# Substitutions in a minibinder against a regulator of ribonuclease activity B domain

The target is a regulator of ribonuclease activity B domain-containing protein from Pirellulaceae.

Target sequence: MFDPEAKAVTAQALKQIEADGSDLSKPIEMDFFVAVPSQEAGDQVADEARKIGFETSVEQDEESGEWTCYCTKTILATVDAVFDIEESLDDLADPFGGYSDGFGTFGNKDED

Starting binder: SKKEKSGDRLWVRLFVPKGVNIVIVEFRLKEPPIPFYVFNRHKEEGFVNVKFFLREDEKDVEPKDIRVFLVDKNGKKTEVPEEKVIFRIKRKKK

This is the structural model for those sequences.
């Protein structure tokens, strides 16, 4: 599903990270969040994500009961690369009732 | 990498108004403070959980060391008052 506003959000995010001192020409470790309805769904998403190069962790917020599959990869963070990963994870999660729920990063400012 | 993840988790829950694309979780354990950037694809207002693993040099963090900022679609950065943010740190048991 294409959403032009979603790609604009990705572009704003990368601009913010770069403005704050990260070097986008070098790899950045990124955590992609996949919301899932259960541990079982999370484990299935994790298995599929590992096949395409992610490190994964399935975690539950004990108070809300929400499950998240964290998918971590170090990439050259262009707008297209990040957006394509978000869409790929969304497609990958859909059969298990999950969906892509954003991403986070520390950037690479404090790495040499 | 010098900054390995510790297995400890930080969960931050806050209300995010419509039009906010970026949440910044800033750790003030040392100078300069270290930010963690979170980007949410959902455009509806509502509560958001910002969830990630702390790195080894951040495992001593407490809520008083954390500041949270919202950045709207126009780039306007606003600090969220501490009383409006719910923090939970879950320490990994070996």
């Amino acid at each position: 599903m294409f959403d032009p506003e979603a790609k604009a959000v990705t572009a704003q995010a990368l601009k913010q990270i770069e403005a704050d001192g990260s070097d986008l020409s070098k790899p950045i470790e990124m955590d992609f969040f996949v919301a899932v309805p259960s541990q079982e769904a999370g484990d299935q998403v994790a298995d599929e994500a590992r096949k395409i190069g992610f490190e994964t962790s399935v975690e539950q917020d004990e108070e809300s009961g929400e499950w998240t599959c964290y998918c971590t990869k170090t990439i050259l963070a262009t707008v297209d690369a990040v957006f394509d990963i978000e869409e790929s994870l969304d497609d990958l999660a859909d059969p298990f009732g999950g969906y892509s729920d954003g991403f986070g990063t520390f950037g690479n400012k404090d790495e040499d | 990498s010098k900054k390995e993840k510790s297995g400890d988790r930080l969960w931050v829950r806050l209300f995010v108004p419509k039009g906010v694309n970026i949440v910044i979780v800033e750790f003030r354990l040392k100078e300069p403070p270290i930010p963690f950037y979170v980007f949410n694809r959902h455009k509806e207002e509502g509560f958001v959980n910002v969830k990630f693993f702390l790195r080894e040099d951040e495992k001593d963090v407490e809520p008083k060391d954390i500041r949270v900022f919202l950045v709207d679609k126009n780039g306007k950065k606003t600090e969220v008052p501490e009383e409006k943010v719910i923090f939970r740190i879950k320490r990994k048991k070996k």

All structures and effects on binding described here are computed predictions, not measurements.

## Step 1: Asn40Leu

The binder with Asn40Leu is predicted to outbind the starting design by a wide margin. In this binder loop, asparagine grazes the target's Val9, Asp101 and Gly102, whereas leucine grazes only Val9. Nearby, binder Tyr37 gains packing against target Thr105. These small changes do not explain so large an effect. Leu40 is carried forward.

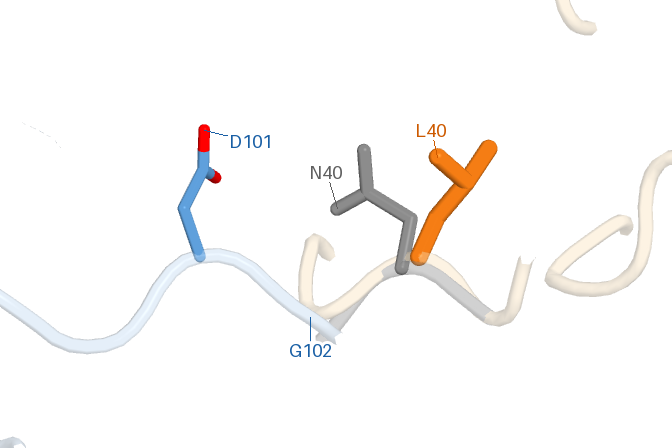
Asn40Leu near target Asp101 and Gly102, with the old side chain gray, the new one orange and target residues blue. Throughout, dashed lines are the polar contacts of just the one model drawn; the discussion ignores those that don't recur across predictions.

## Step 2: Arg41Tyr

When Arg41Tyr is introduced into the best design so far, predicted binding weakens. The loop arginine only brushes the target's Glu86, Asp101 and Gly102. Tyrosine hydrogen-bonds to Glu86 and rests against target Gly102 and Phe103, so more contact is not automatically better. Losing a positive charge beside two acidic residues may offset the gain in this background. Arg41 stays.

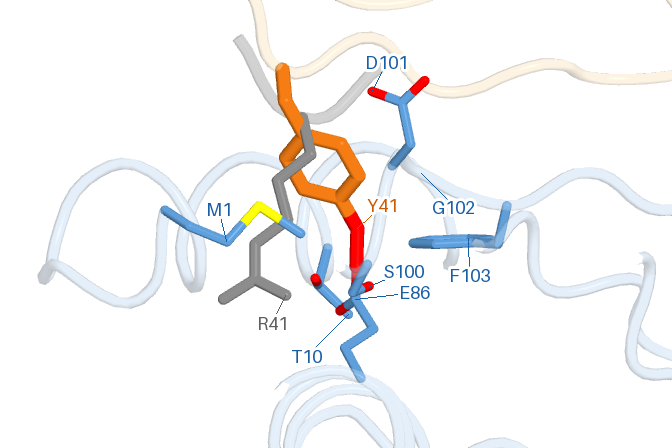
Arg41Tyr with target Glu86, Asp101, Gly102 and Phe103.

## Step 3: Lys3Arg

Lys3Arg leaves the binder with lower predicted affinity. The loop lysine lies against the target's Asp110 and Glu111 and forms a salt bridge with Asp110. Arginine bridges to both but stops packing against Asp110. The contacts offer no clear reason for the decline, and Lys3 stays.

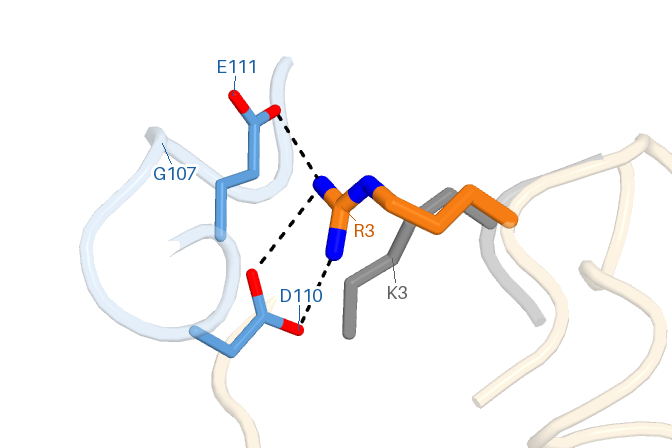
Lys3Arg with target Gly107, Asp110 and Glu111.

## Step 4: Tyr37Gln, Arg41Ile, Lys51Ile and Val71Leu

Our model suggests that these substitutions together hinder recognition of the target. Tyr37, on binder strand 3, covers Gln16, Ile17 and Asp20 of a target helix, hydrogen-bonds to Asp20 and pairs its backbone with target Thr105. Glutamine retains only packing against Thr105.

On strand 4, Ile51 exchanges polar bonds to target Glu66 and Thr68 for contacts with Glu59 and Tyr70. Binder positions 41 and 71 change their contacts little, and the binder shifts on the target. Losing the aromatic ring is a plausible cost, though it is not isolated. None of the four is kept.

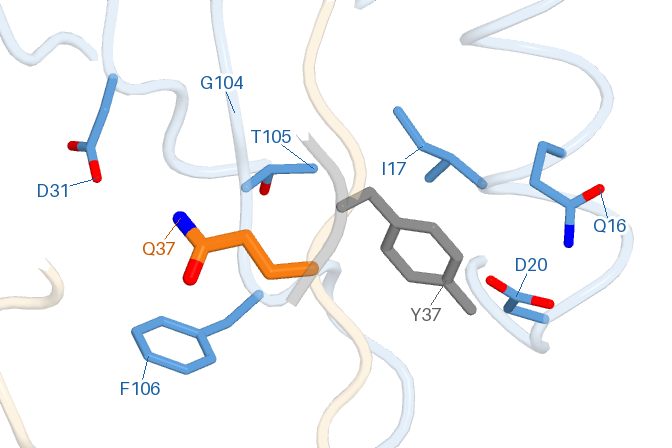
Tyr37Gln with target Gln16, Ile17, Asp20 and Thr105.

## Step 5: Arg55His

The binder with Arg55His is predicted to fall far short of the best design so far. The loop arginine both leans on the target's Phe106 and forms a salt bridge with its Asp110. Histidine keeps the Phe106 contact but hydrogen-bonds to target Glu29, which loses its salt bridge to binder Lys5. Being shorter and mostly neutral, histidine probably costs the interface these charge pairs. Arg55 stays.

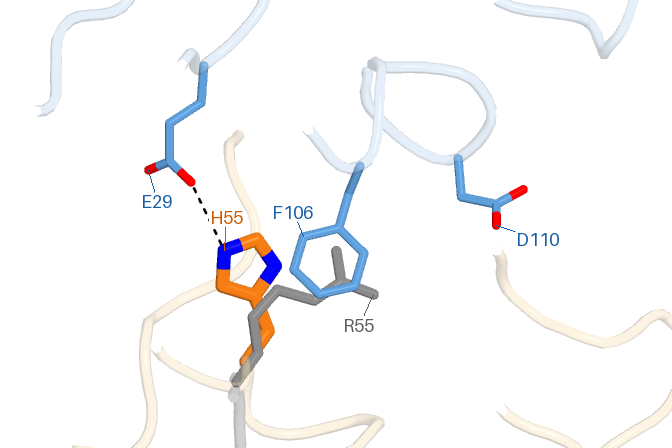
Arg55His with target Glu29, Phe106 and Asp110.

## Step 6: Phe39Pro

When Phe39Pro is introduced, predicted binding improves. On strand 3, phenylalanine contacts the target's Ala13, Ile17 and Phe103 and makes a backbone hydrogen bond with Phe103. Proline, which has no backbone NH, loses that bond and the Ile17 contact but still fits against Ala13 and Phe103.

Elsewhere, binder Arg9, Asn21 and Ile22 gain contacts with target Tyr70, Gln12 and Ala13, respectively. The compact ring may let the surrounding surfaces settle together. Pro39 is carried forward.

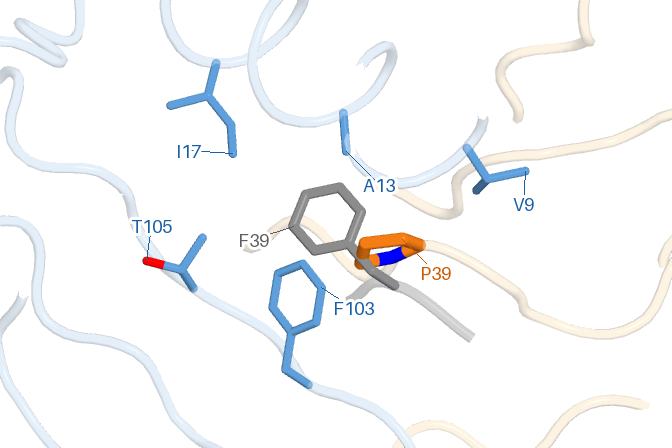
Phe39Pro with target Ala13, Ile17 and Phe103.

## Step 7: Lys2Gln, Asn21Ala, Phe27Gln and Arg55Glu

These substitutions leave a much weaker binder in the prediction. Binder position 2 has no lasting contact either way. On strand 2, Ala21 loses the hydrogen bond to target Gln12, and Gln27 hardly reaches target Phe106, which Phe27 packs against. Glu55 gives up both Phe106 and the salt bridge to target Asp110, whose charge it now shares. That loss echoes step 5, though the other changes may contribute. The set is dropped.

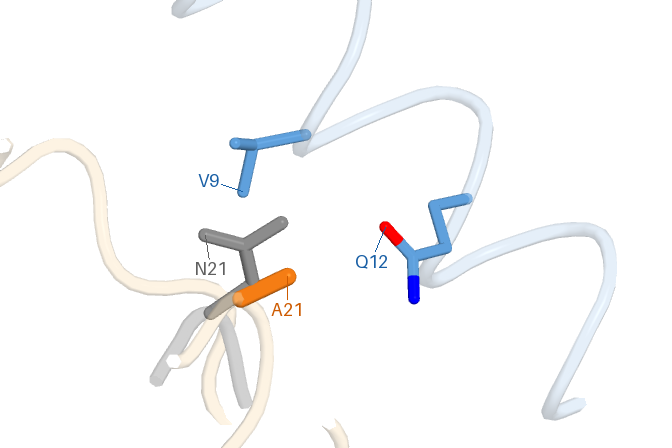
Asn21Ala with target Val9 and Gln12.

## Step 8: Ile22Phe, Tyr37Leu, Lys51Phe and Arg55Met

Our model suggests that this combination severely hinders recognition. Phe22 touches target Gln16 in place of Ala13. Leu37 still covers the target helix but cannot hydrogen-bond to its Asp20. Phe51 trades salt bridges with target Asp61 and Glu66 for packing against Glu59 and Tyr70, and Met55 disengages.

The binder also moves, and its Lys5 loses its salt bridges to target Glu29 and Asp31. Hydrophobic side chains seem a poor exchange for so many polar links to an acidic surface. None is kept.

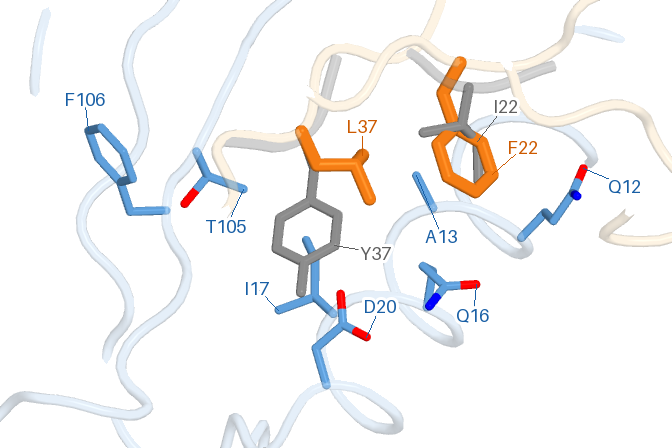
Tyr37Leu and Ile22Phe with target Gln12, Ala13, Gln16, Ile17 and Asp20.

## Step 9: Phe53Pro

The binder with Phe53Pro is expected to underperform the best design so far. On strand 4, phenylalanine lies across Ser57, Glu59 and Tyr70 of the target's sheet. Proline touches target Asp31 and Phe106 instead, and binder Arg9 loses a hydrogen bond to the backbone of target Gln60. Uncovering the patch around Tyr70 may be the cost. Phe53 stays.

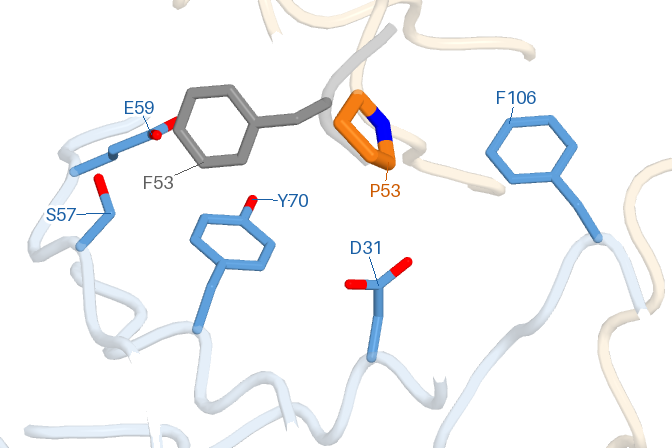
Phe53Pro with target Asp31, Ser57, Glu59, Tyr70 and Phe106.

## Step 10: Lys43Asp

When Lys43Asp is introduced, predicted binding is essentially unchanged. The loop lysine only skims the target's Glu5 and Val9, and aspartate makes no persistent contact. Even a charge reversal seems tolerable at the rim of the interface. With nothing gained, Lys43 stays.

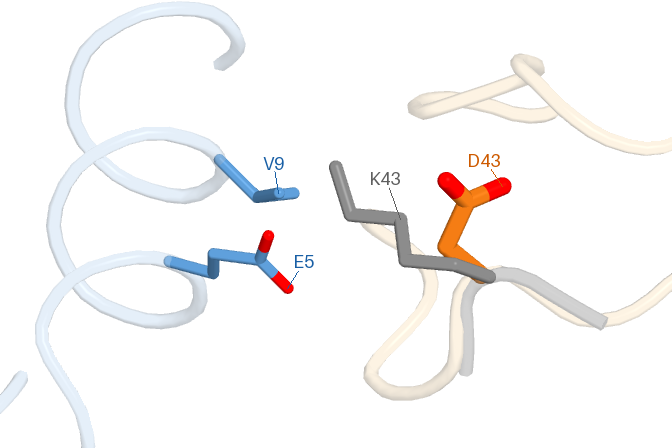
Lys43Asp with target Glu5 and Val9.

## Step 11: Ile22Val, Pro35Phe, Arg41Asn and Lys43Asp

These substitutions leave a binder predicted to be about equally good. Val22 keeps target Ala13 but loses Gln12, while Phe35 on strand 3 gains packing against target Lys109. Asn41 gives up the hydrogen bond to target Thr10 and the salt bridge to Glu86 that arginine makes in this background. Asp43 again makes no lasting contact. Gains and losses may cancel, or each may be small. The set is not adopted.

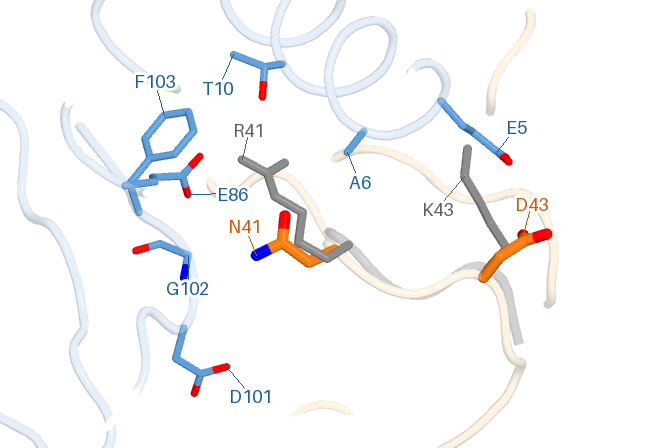
Arg41Asn and Lys43Asp with target Glu5, Thr10, Glu86 and Asp101.

## Step 12: Lys3His, Lys5Arg, Ile22Pro and Leu40Met

Our model suggests that this group greatly impairs recognition. His3 lets go of target Asp110, whereas Arg5 preserves the salt bridges to target Glu29 and Asp31, and Met40 grazes target Val9 as leucine does. Pro22 loses target Gln12 and Ala13, its neighbor Asn21 loses target Val9 and Gln12, and the binder repositions. Proline may distort strand 2 where it meets the target helix, but it is not tested alone. All four are discarded.

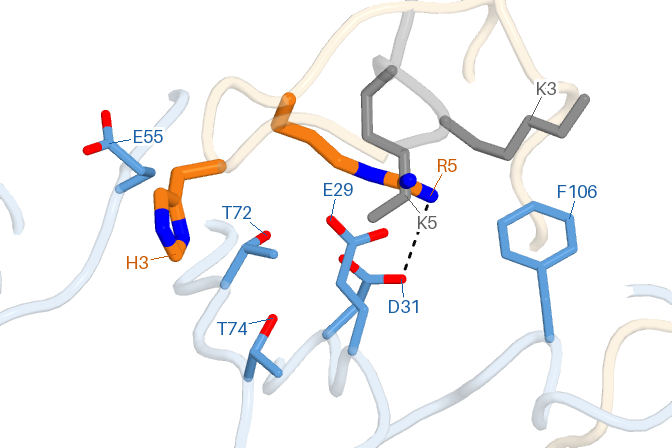
Lys5Arg and Lys3His with target Glu29, Asp31, Glu55 and Thr72, the old binder superimposed on the new pose.

## Step 13: Ile24Val, Pro35Glu, Phe36Tyr and Lys51Pro

The binder with these substitutions trails the best design so far in predicted affinity. Binder position 24 remains marginal. Glu35 adds a salt bridge to target Lys109, and Tyr36 adds a hydrogen bond to target Asp31 while still covering Gly104, Thr105 and Phe106. Pro51 touches target Tyr70 but forfeits the salt bridges to Asp61 and Glu66. The lost charge, or strain in strand 4, may outweigh the additions. None is kept.

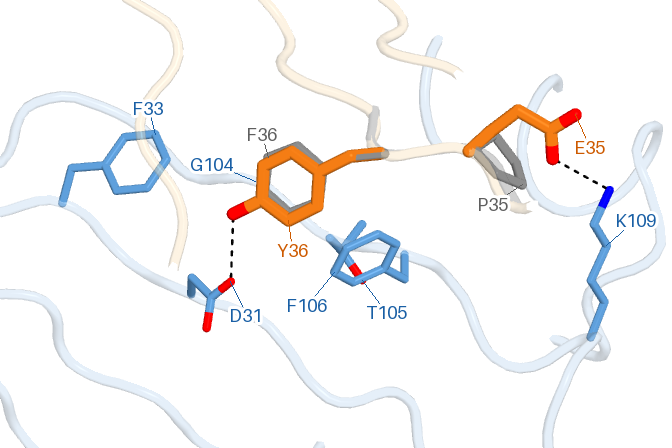
Phe36Tyr and Pro35Glu with target Asp31, Gly104, Thr105, Phe106 and Lys109.

## Step 14: Arg41Tyr, Phe52Val, Phe53Pro and Glu58Leu

When these substitutions are introduced together, predicted binding improves. Tyr41 gives up arginine's salt bridge but nestles among the target's helical Ala6, Val9, Phe83 and Glu86, hydrogen-bonding to Thr10 and Glu86. Val52 largely withdraws from target Phe106, while Leu58 reaches that ring from a loop where glutamate has no stable contact. Pro53 touches target Asp31 and this time retains Tyr70.

Arg41Tyr and Phe53Pro each lower predicted binding alone, in steps 2 and 9, and both sit differently here. Their value appears to depend on their surroundings, including perhaps binder Pro39, which is absent in step 2. No single substitution can take the credit, and all four are carried forward.

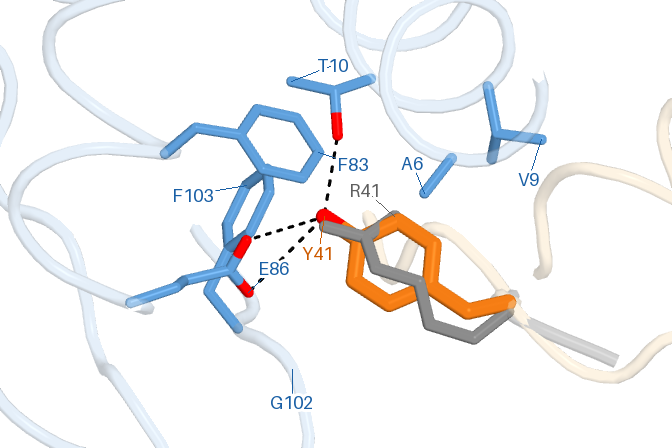
Arg41Tyr with target Ala6, Val9, Thr10, Phe83 and Glu86.

## Step 15: Asn21Tyr, Pro39Ile, Lys73Arg and Lys92Leu

This set leaves the binder weaker, as modelled. Tyr21 loses asparagine's hold on target Val9 and Gln12, and Leu92 loses a salt bridge to target Glu59. Ile39 restores the backbone hydrogen bond to target Phe103, and Arg73 gains a salt bridge to target Glu5, but these apparently do not compensate. Tyrosine may be too bulky at position 21, though its share is unknown. The set is rejected.

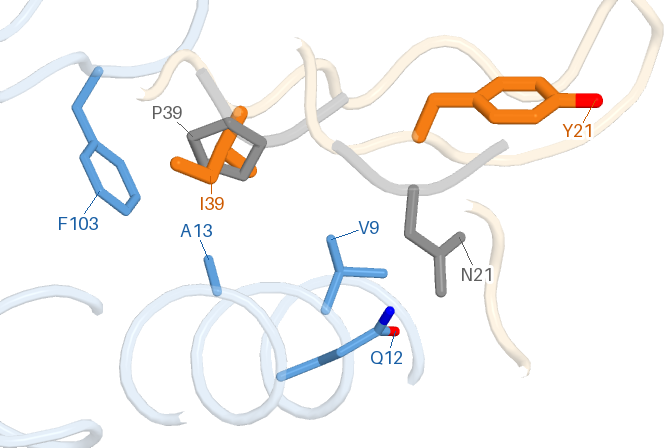
Pro39Ile and Asn21Tyr with target Val9, Gln12, Ala13 and Phe103.

## Step 16: Lys3His, Asn21Met, Pro53Asn and Lys73Gln

Our model suggests that these substitutions have little net effect on recognition. Binder positions 3 and 73 remain peripheral. Met21 loses the hydrogen bond to target Gln12 but still packs against it and Val9, hinting that fit matters more than that bond. Asn53 releases target Asp31 but stays against Tyr70. The best design so far is unchanged.

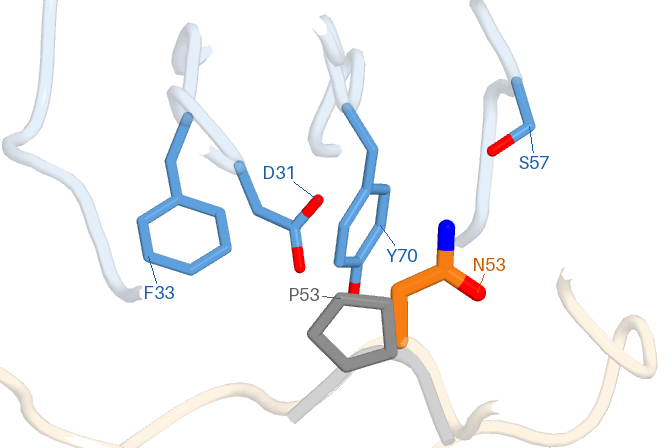
Pro53Asn with target Asp31, Phe33, Ser57 and Tyr70.

## Step 17: Lys3Ile

The binder with Lys3Ile is predicted to roughly match the best design so far. In this background, lysine makes only glancing contact with target Glu29 and Asp110, and isoleucine only with Asp110. With no salt bridge left to lose, the charge seems dispensable. Lys3 stays.

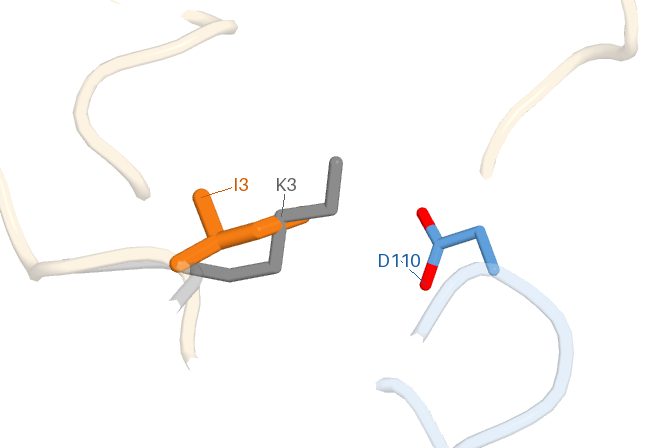
Lys3Ile with target Asp110.

## The resulting design

The best design overall comes from step 14 and is predicted to bind far better than the start. It carries Phe39Pro, Asn40Leu, Arg41Tyr, Phe52Val, Phe53Pro and Glu58Leu.

Final binder: SKKEKSGDRLWVRLFVPKGVNIVIVEFRLKEPPIPFYVPLYHKEEGFVNVKVPLREDLKDVEPKDIRVFLVDKNGKKTEVPEEKVIFRIKRKKK

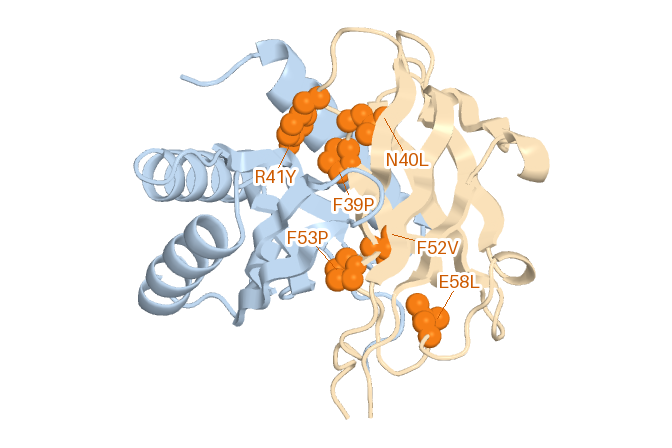
The whole final complex, with the target pale blue, the binder pale orange and side chains that differ from the start as orange spheres.

## What this target wants from a binder

Along the target's helices, the predictions favor close-fitting side chains. Binder Tyr37 supplies a ring and a hydrogen bond to target Asp20, while binder Asn21 and Ile22 cover target Val9, Gln12 and Ala13. Compact proline at binder position 39 and leucine at 40 are each supported by a single substitution. Tyrosine at 41 is favored only in combination.

Around target Phe106, the favored design supplies hydrophobic packing from binder Phe27, Ile34, Phe36 and Leu58. Binder position 53 appears to accept varied side chains as long as it stays against target Tyr70.

For the target's acidic surface, the predictions favor positive charge, above all binder Arg55, which joins target Phe106 and Asp110. Binder Lys5 pairs with target Glu29 and Asp31, and binder Lys51 with acidic residues of the target's sheet. Binder position 43 is tolerant, as is position 3 in the final design.

The clearest thing to avoid is replacing Arg55. Grouped substitutions also argue against removing Tyr37 or Lys51, placing proline at 22, or crowding position 21 with a ring. Above all, the predictions favor substitutions that suit their neighbors over those that merely add contacts.